Interviewer: A tryptophan sits on a helix among arginines at this site. The target is a BON domain-containing protein from Rhodobacterales: MARNWHILRKQDQVTLARHLPPRFDLSASTTLASGDALRLATQIRQDVWRALQKLRGFSPVVEVTQSTGGVQVTAGGRVFGAVPEPVQDRLQAVLDNPKNRARWVRCAGGMQ

The starting minibinder has 63 residues: EEYYVDVYFADSAKDALEVARDMVKEAEEEAREKGKELLSSSTIFKDKNGNYIIVMRYYFRRR

Here is the predicted structure of the unmutated complex.
């Protein structure tokens, strides 16, 4: 595990957070076909941080929940102050990017 | 002194280089928060399936 990352596990859910407590001052959600929860969370966190790194005080949080129909993902995190609307759109675009989604699932041991 | 290895994936050589640079920036922020020096290195290679794999090695040590 790199550095100061916290892994919180419940039932069918893994939360990966840089700082505790995890809090979503902004968030976006998506579903993925399959994959190991921690491997998905790690990759998603990295792409979310890359996209939002200029946001003041950004502390990424990724929550992955296994379900019968696939994998539920909520990503975002803590920020200082207000979140401009373009930032929310940028976060959602990271989760919706087809290349990201395919890579995350493929590299997390998901569908072939 | 702390040593960590992270593995990342990319879809192209250009993206892999960008991933490596971005992840070093994140690690530098963490080092600054902890009052530590960061030394890092990376290895980028392409697997049989065309995935670009980035292995990042991080050393956090006292200044």

How do they meet?

Designer: The binder's first helix lies against that tryptophan, target W49, and sets acidic side chains opposite the arginines, while its first strand reaches from the target's N-terminus to R103. All structures and binding outcomes here are computed, with no laboratory measurement behind them.

Interviewer: Up, down or flat: predicted binding after Y8->Q/V19->M/D47->Q?

Designer: Up. On the binder's first strand, Q8 keeps the tyrosine's contact with target Q46 and adds a hydrogen bond to the backbone of target T42, plausibly helping. Binder M19 rests against target R50 as valine did, and binder position 47 stays clear. The changes share the credit, and this variant becomes the reference, the design to beat.

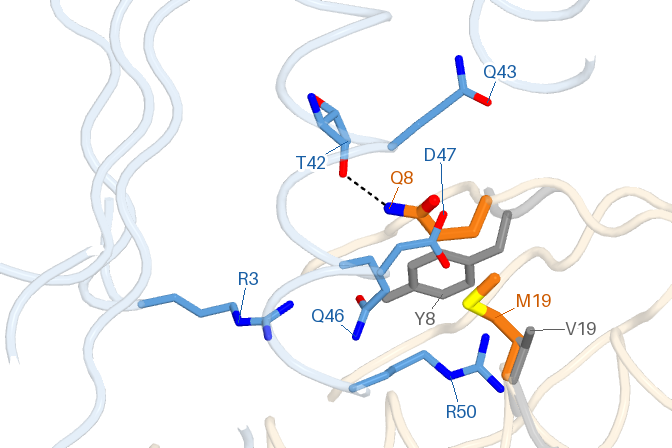
Y8->Q and V19->M near target T42, Q46 and R50, with old side chains gray, new ones orange and target residues blue. Only one of the repeated predictions is pictured each time, with dashes for its possible hydrogen bonds; the text follows the consensus of the predictions, so the two can differ.

Interviewer: Is E29->D/E30->D/E33->R a predicted upgrade or downgrade?

Designer: A large downgrade. On the binder's helix, the shorter D30 loses the salt bridge to target R3, and reversing the charge at 33 removes the one to target R18. Position 29 hardly engages either way. The lost charge pairs probably matter.

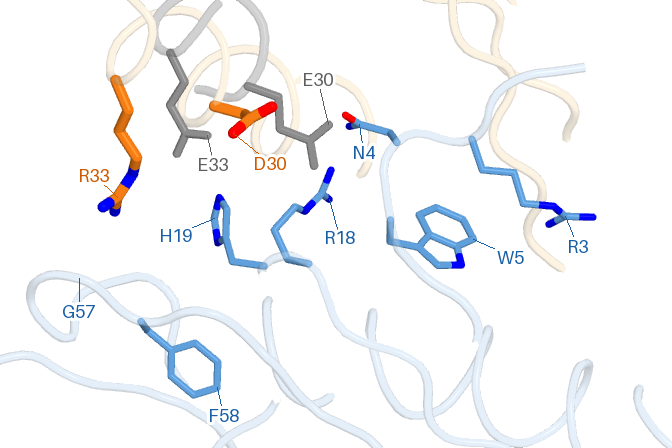
E30->D and E33->R near target R3 and R18.

Interviewer: Would F9->S/E26->R/E30->M hurt binding?

Designer: Yes, it's predicted to hurt badly, leaving no reliable bound arrangement. In the reference, binder F9 lies against target Q43, R103 and C107, while binder E26 pairs with target R18 and R45, and binder E30 with target R3. Any of those losses could contribute.

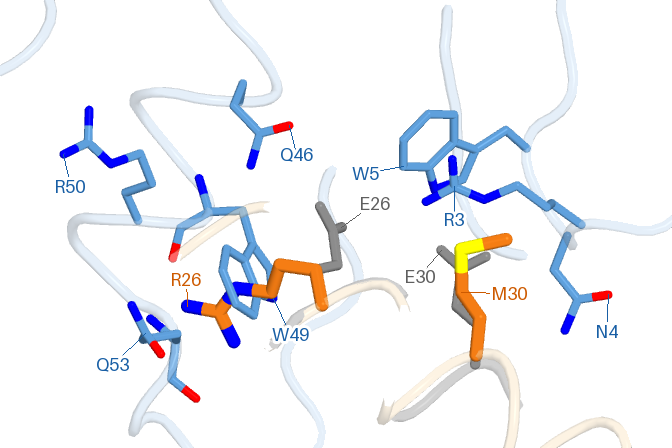
E30->M and E26->R laid onto the earlier design's pose, near target R3, W5 and W49.

Interviewer: Is predicted binding gained or reduced with Y3->R?

Designer: Gained, so this is the new reference. Neither residue at this binder loop position holds a steady contact with the target, so the contacts don't explain it.

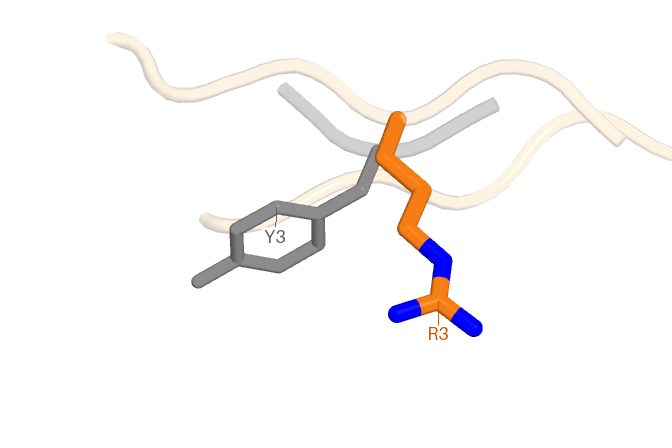
Y3->R, with no target residue close enough to draw.

Interviewer: Up, down or flat with Q8->K/F9->Y/D11->E?

Designer: Sharply down in the prediction, with no trustworthy complex. Binder Q8 normally bonds to target T42, and binder loop residue D11 pairs with target R103 and R106. Lysine may be unwelcome on so positive a surface, but it isn't separated from the other changes.

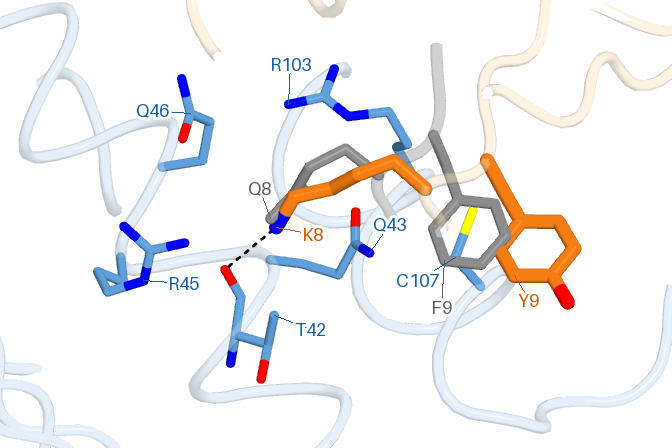
Q8->K and F9->Y near target T42, Q46, R103 and C107.

Interviewer: Upgrade or downgrade for E30->M/Y52->W?

Designer: A predicted upgrade, and both changes carry forward. Binder position 30 trades salt bridges with target R3 and R18 for contact with target N4 and W5. Methionine's flexible, nonpolar chain plausibly suits that tryptophan. Binder position 52 stays off the target, though it could contribute indirectly.

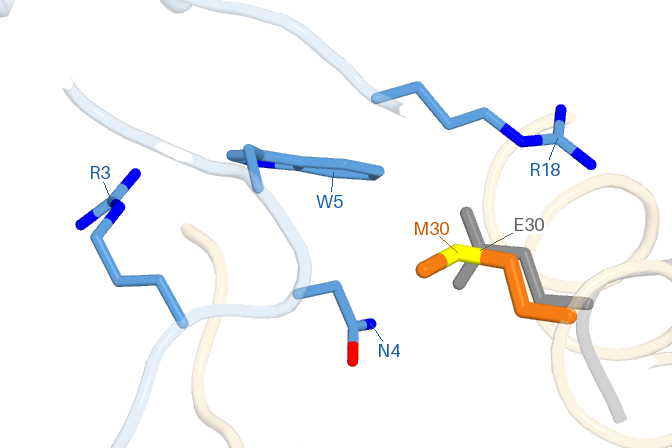
E30->M near target R3, N4, W5 and R18.

Interviewer: Would F9->Y/L17->E/E18->D hurt?

Designer: No, likely no real effect, so the reference stays. Binder Y9 keeps the ring's contacts and adds hydrogen bonds to target R39 and R103, without net benefit. On the binder's helix, position 17 remains clear of the target and 18 still just grazes target R50.

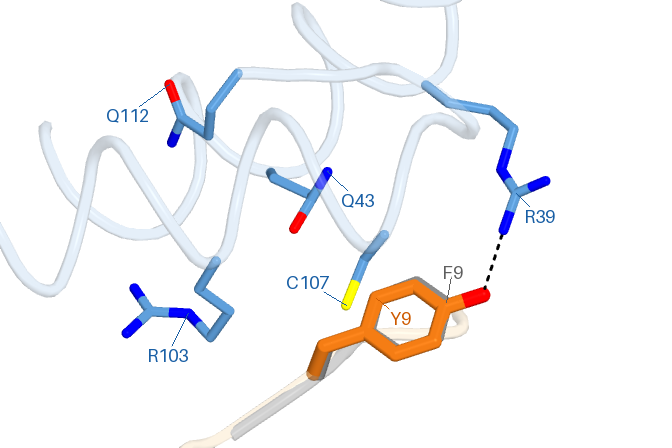
F9->Y near target R39, Q43, R103 and C107.

Interviewer: Is binding gained or reduced with F9->E/M23->G/M30->E?

Designer: Greatly reduced, by prediction, and the binder's placement becomes uncertain. It gives up the ring against target R103 and C107 and the methionine against target W5. Glycine may also loosen its helix.

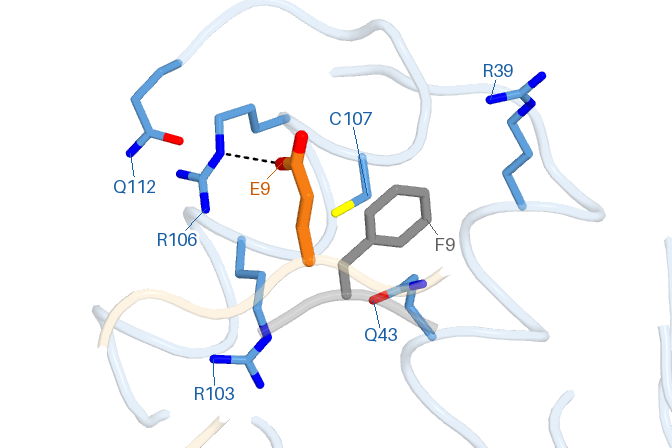
F9->E near target Q43, R103 and C107.

Interviewer: Up, down or flat after F9->Y/E18->D/I53->A?

Designer: Predicted flat, and nothing is kept. Binder Y9 lies against target R103 and C107 much as phenylalanine does, suggesting either ring serves. Binder 18 stays marginal, and 53, on the third strand, has no steady target contact.

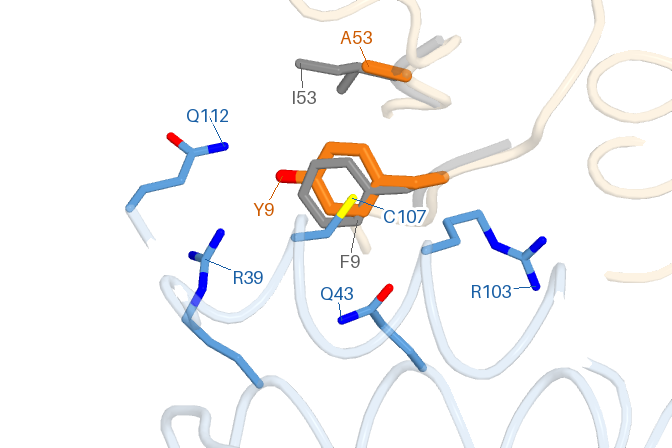
F9->Y and I53->A, with target Q43, R103 and C107.

Interviewer: Is Q8->Y/K25->N an upgrade or a downgrade?

Designer: A predicted downgrade. Binder Y8 touches target T42, Q43 and Q46 but lacks glutamine's bond to the T42 backbone. Binder K25 stretches along target W49 and hydrogen-bonds to target Q53, whereas the shorter asparagine only brushes Q53. New bonds elsewhere apparently don't compensate.

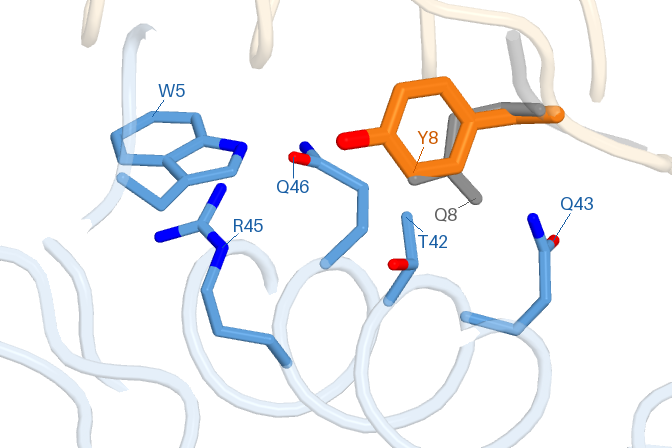
Q8->Y near target T42, Q43 and Q46.

Interviewer: Would F9->Y/E18->D/M56->L hurt?

Designer: No, it should help, and it becomes the reference. Binder Y9 keeps contact with target Q43 and C107 and hydrogen-bonds to target R39, while 18 remains peripheral. Binder 56 stays off the target, yet new contacts form with target M1, A2 and N4. Since the other changes appeared in flat variants, leucine may be adjusting the binder's sheet, but that is an inference.

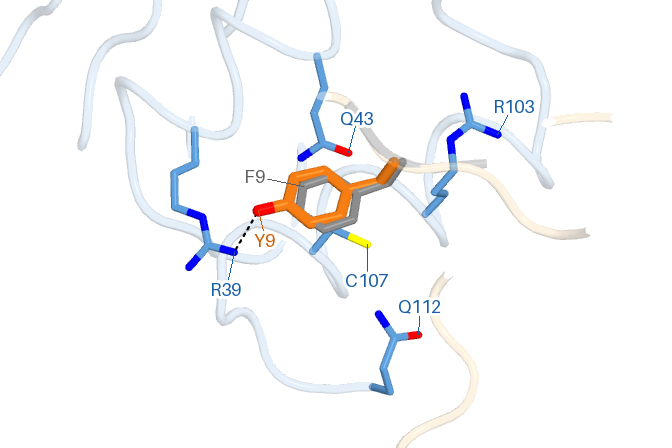
F9->Y near target R39, Q43 and C107.

Interviewer: Gained or reduced with M19->E/E29->D?

Designer: Predicted binding is heavily reduced. Binder E19 forms a salt bridge with target R50, but also brings negative charge close to target D47, where methionine is neutral. The shorter binder D29 loses the salt bridge to target R18. Either could be costly.

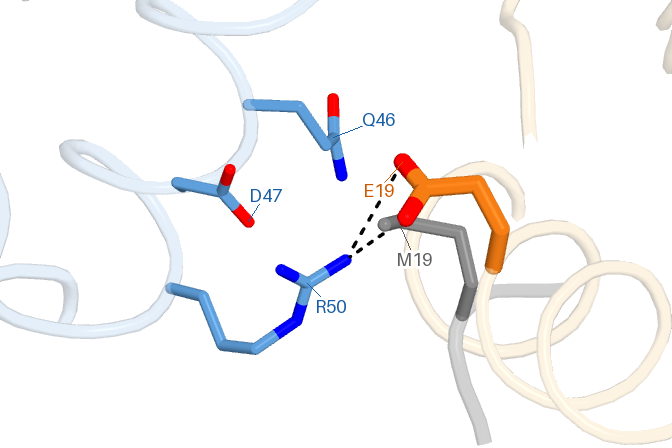
M19->E near target Q46, D47 and R50.

Interviewer: Up, down or flat for Q8->R/E29->N/Y58->K?

Designer: Far down, with no dependable binding mode predicted. The changes replace the binder's links to target T42, R18 and N4, respectively. All three also make it more positive, which probably suits this surface poorly.

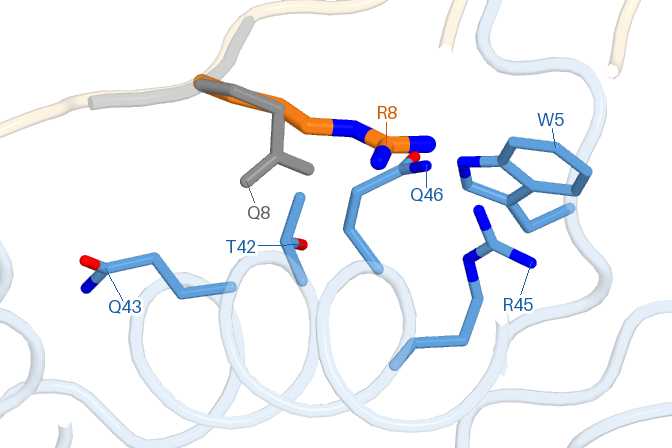
Q8->R laid onto the earlier design's pose, near target T42, R45 and Q46.

Interviewer: Upgrade or downgrade with M23->E/K25->F/R57->M?

Designer: A major predicted downgrade, again without a credible complex. Phenylalanine cannot make binder K25's hydrogen bond to target Q53, and a charge may fit poorly at binder 23, which only skims target Q46. Binder R57 normally touches target M1. The blame can't be divided.

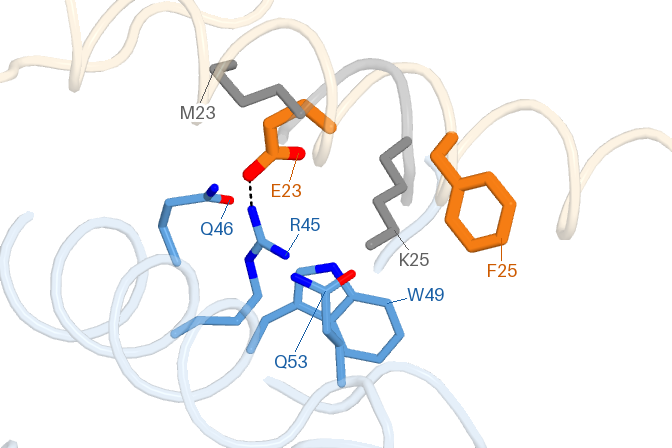
K25->F and M23->E near target Q46, W49 and Q53.

Interviewer: Would D11->E/D22->A/M23->T hurt?

Designer: Yes, it's expected to hurt a lot. Binder E11 still pairs with target R103 but loses R106, so the same charge at a different length may not suffice. Binder A22 touches target R50 without aspartate's salt bridge, and binder T23 loses the faint contact with target Q46.

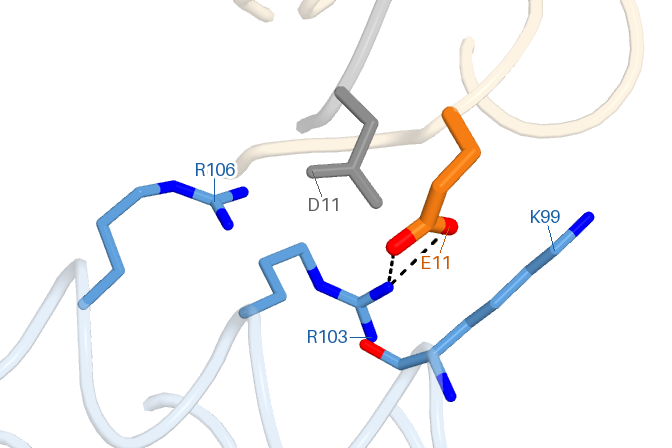
D11->E near target K99, R103 and R106.

Interviewer: Is binding gained or reduced with E26->R?

Designer: Drastically reduced in the prediction, with no convincing placement. Binder E26 lies against target W5 and W49 and pairs with target R18 and R45. Arginine presumably turns that attraction into repulsion. This change alone could account for the earlier variant that also carried it.

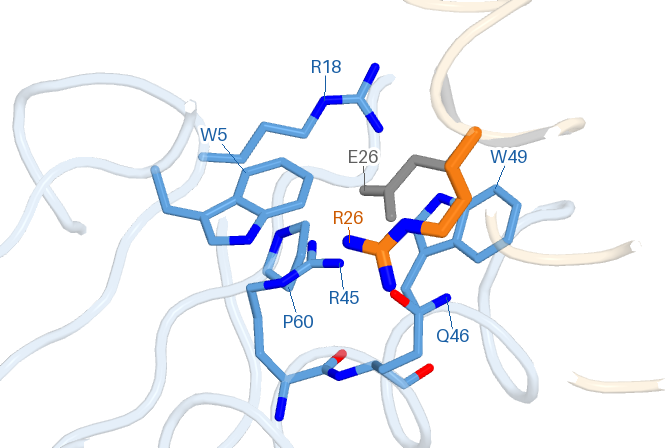
E26->R laid onto the earlier design's pose, near target W5, R18, R45 and W49.

Interviewer: Which design is best overall?

Designer: The one carrying Y3->R/Y8->Q/F9->Y/E18->D/V19->M/E30->M/D47->Q/Y52->W/M56->L. Its modelled interface is confident, and its predicted binding is far better than the start's.

Final sequence: EERYVDVQYADSAKDALDMARDMVKEAEEMAREKGKELLSSSTIFKQKNGNWIIVLRYYFRRR

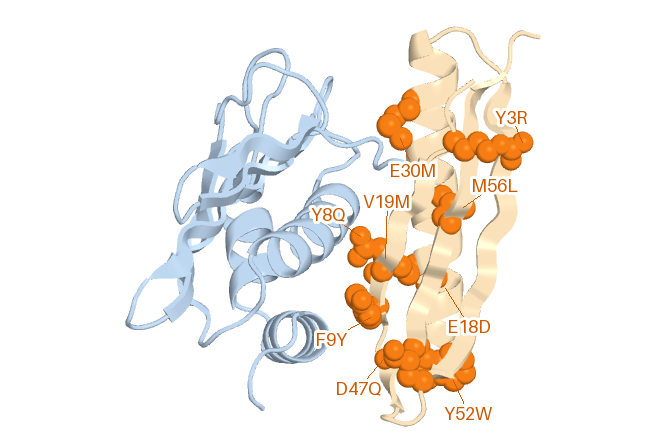
The final complex, target pale blue and binder pale orange, with side chains that differ from the start as orange spheres.

Interviewer: What does this target want from a binder?

Designer: The predictions favor acids of the right reach facing its arginines. Binder E26, opposite target R18 and R45, is the clearest case. With evidence only from combined changes, they also favor binder D11 by target R103 and R106, binder D22 by target R50, and binder E29 and E33 by target R18.

Around those charges, they favor binder Q8 bonding to target T42, an aromatic ring at binder 9 against target C107, and binder K25 along target W49 and Q53. Methionine suits binder 19, near target R50, and binder 30, against target W5.

They disfavor reversing or resizing the paired acids, adding positive charge at binder 8, placing an acid beside target D47, and removing the ring at binder 9.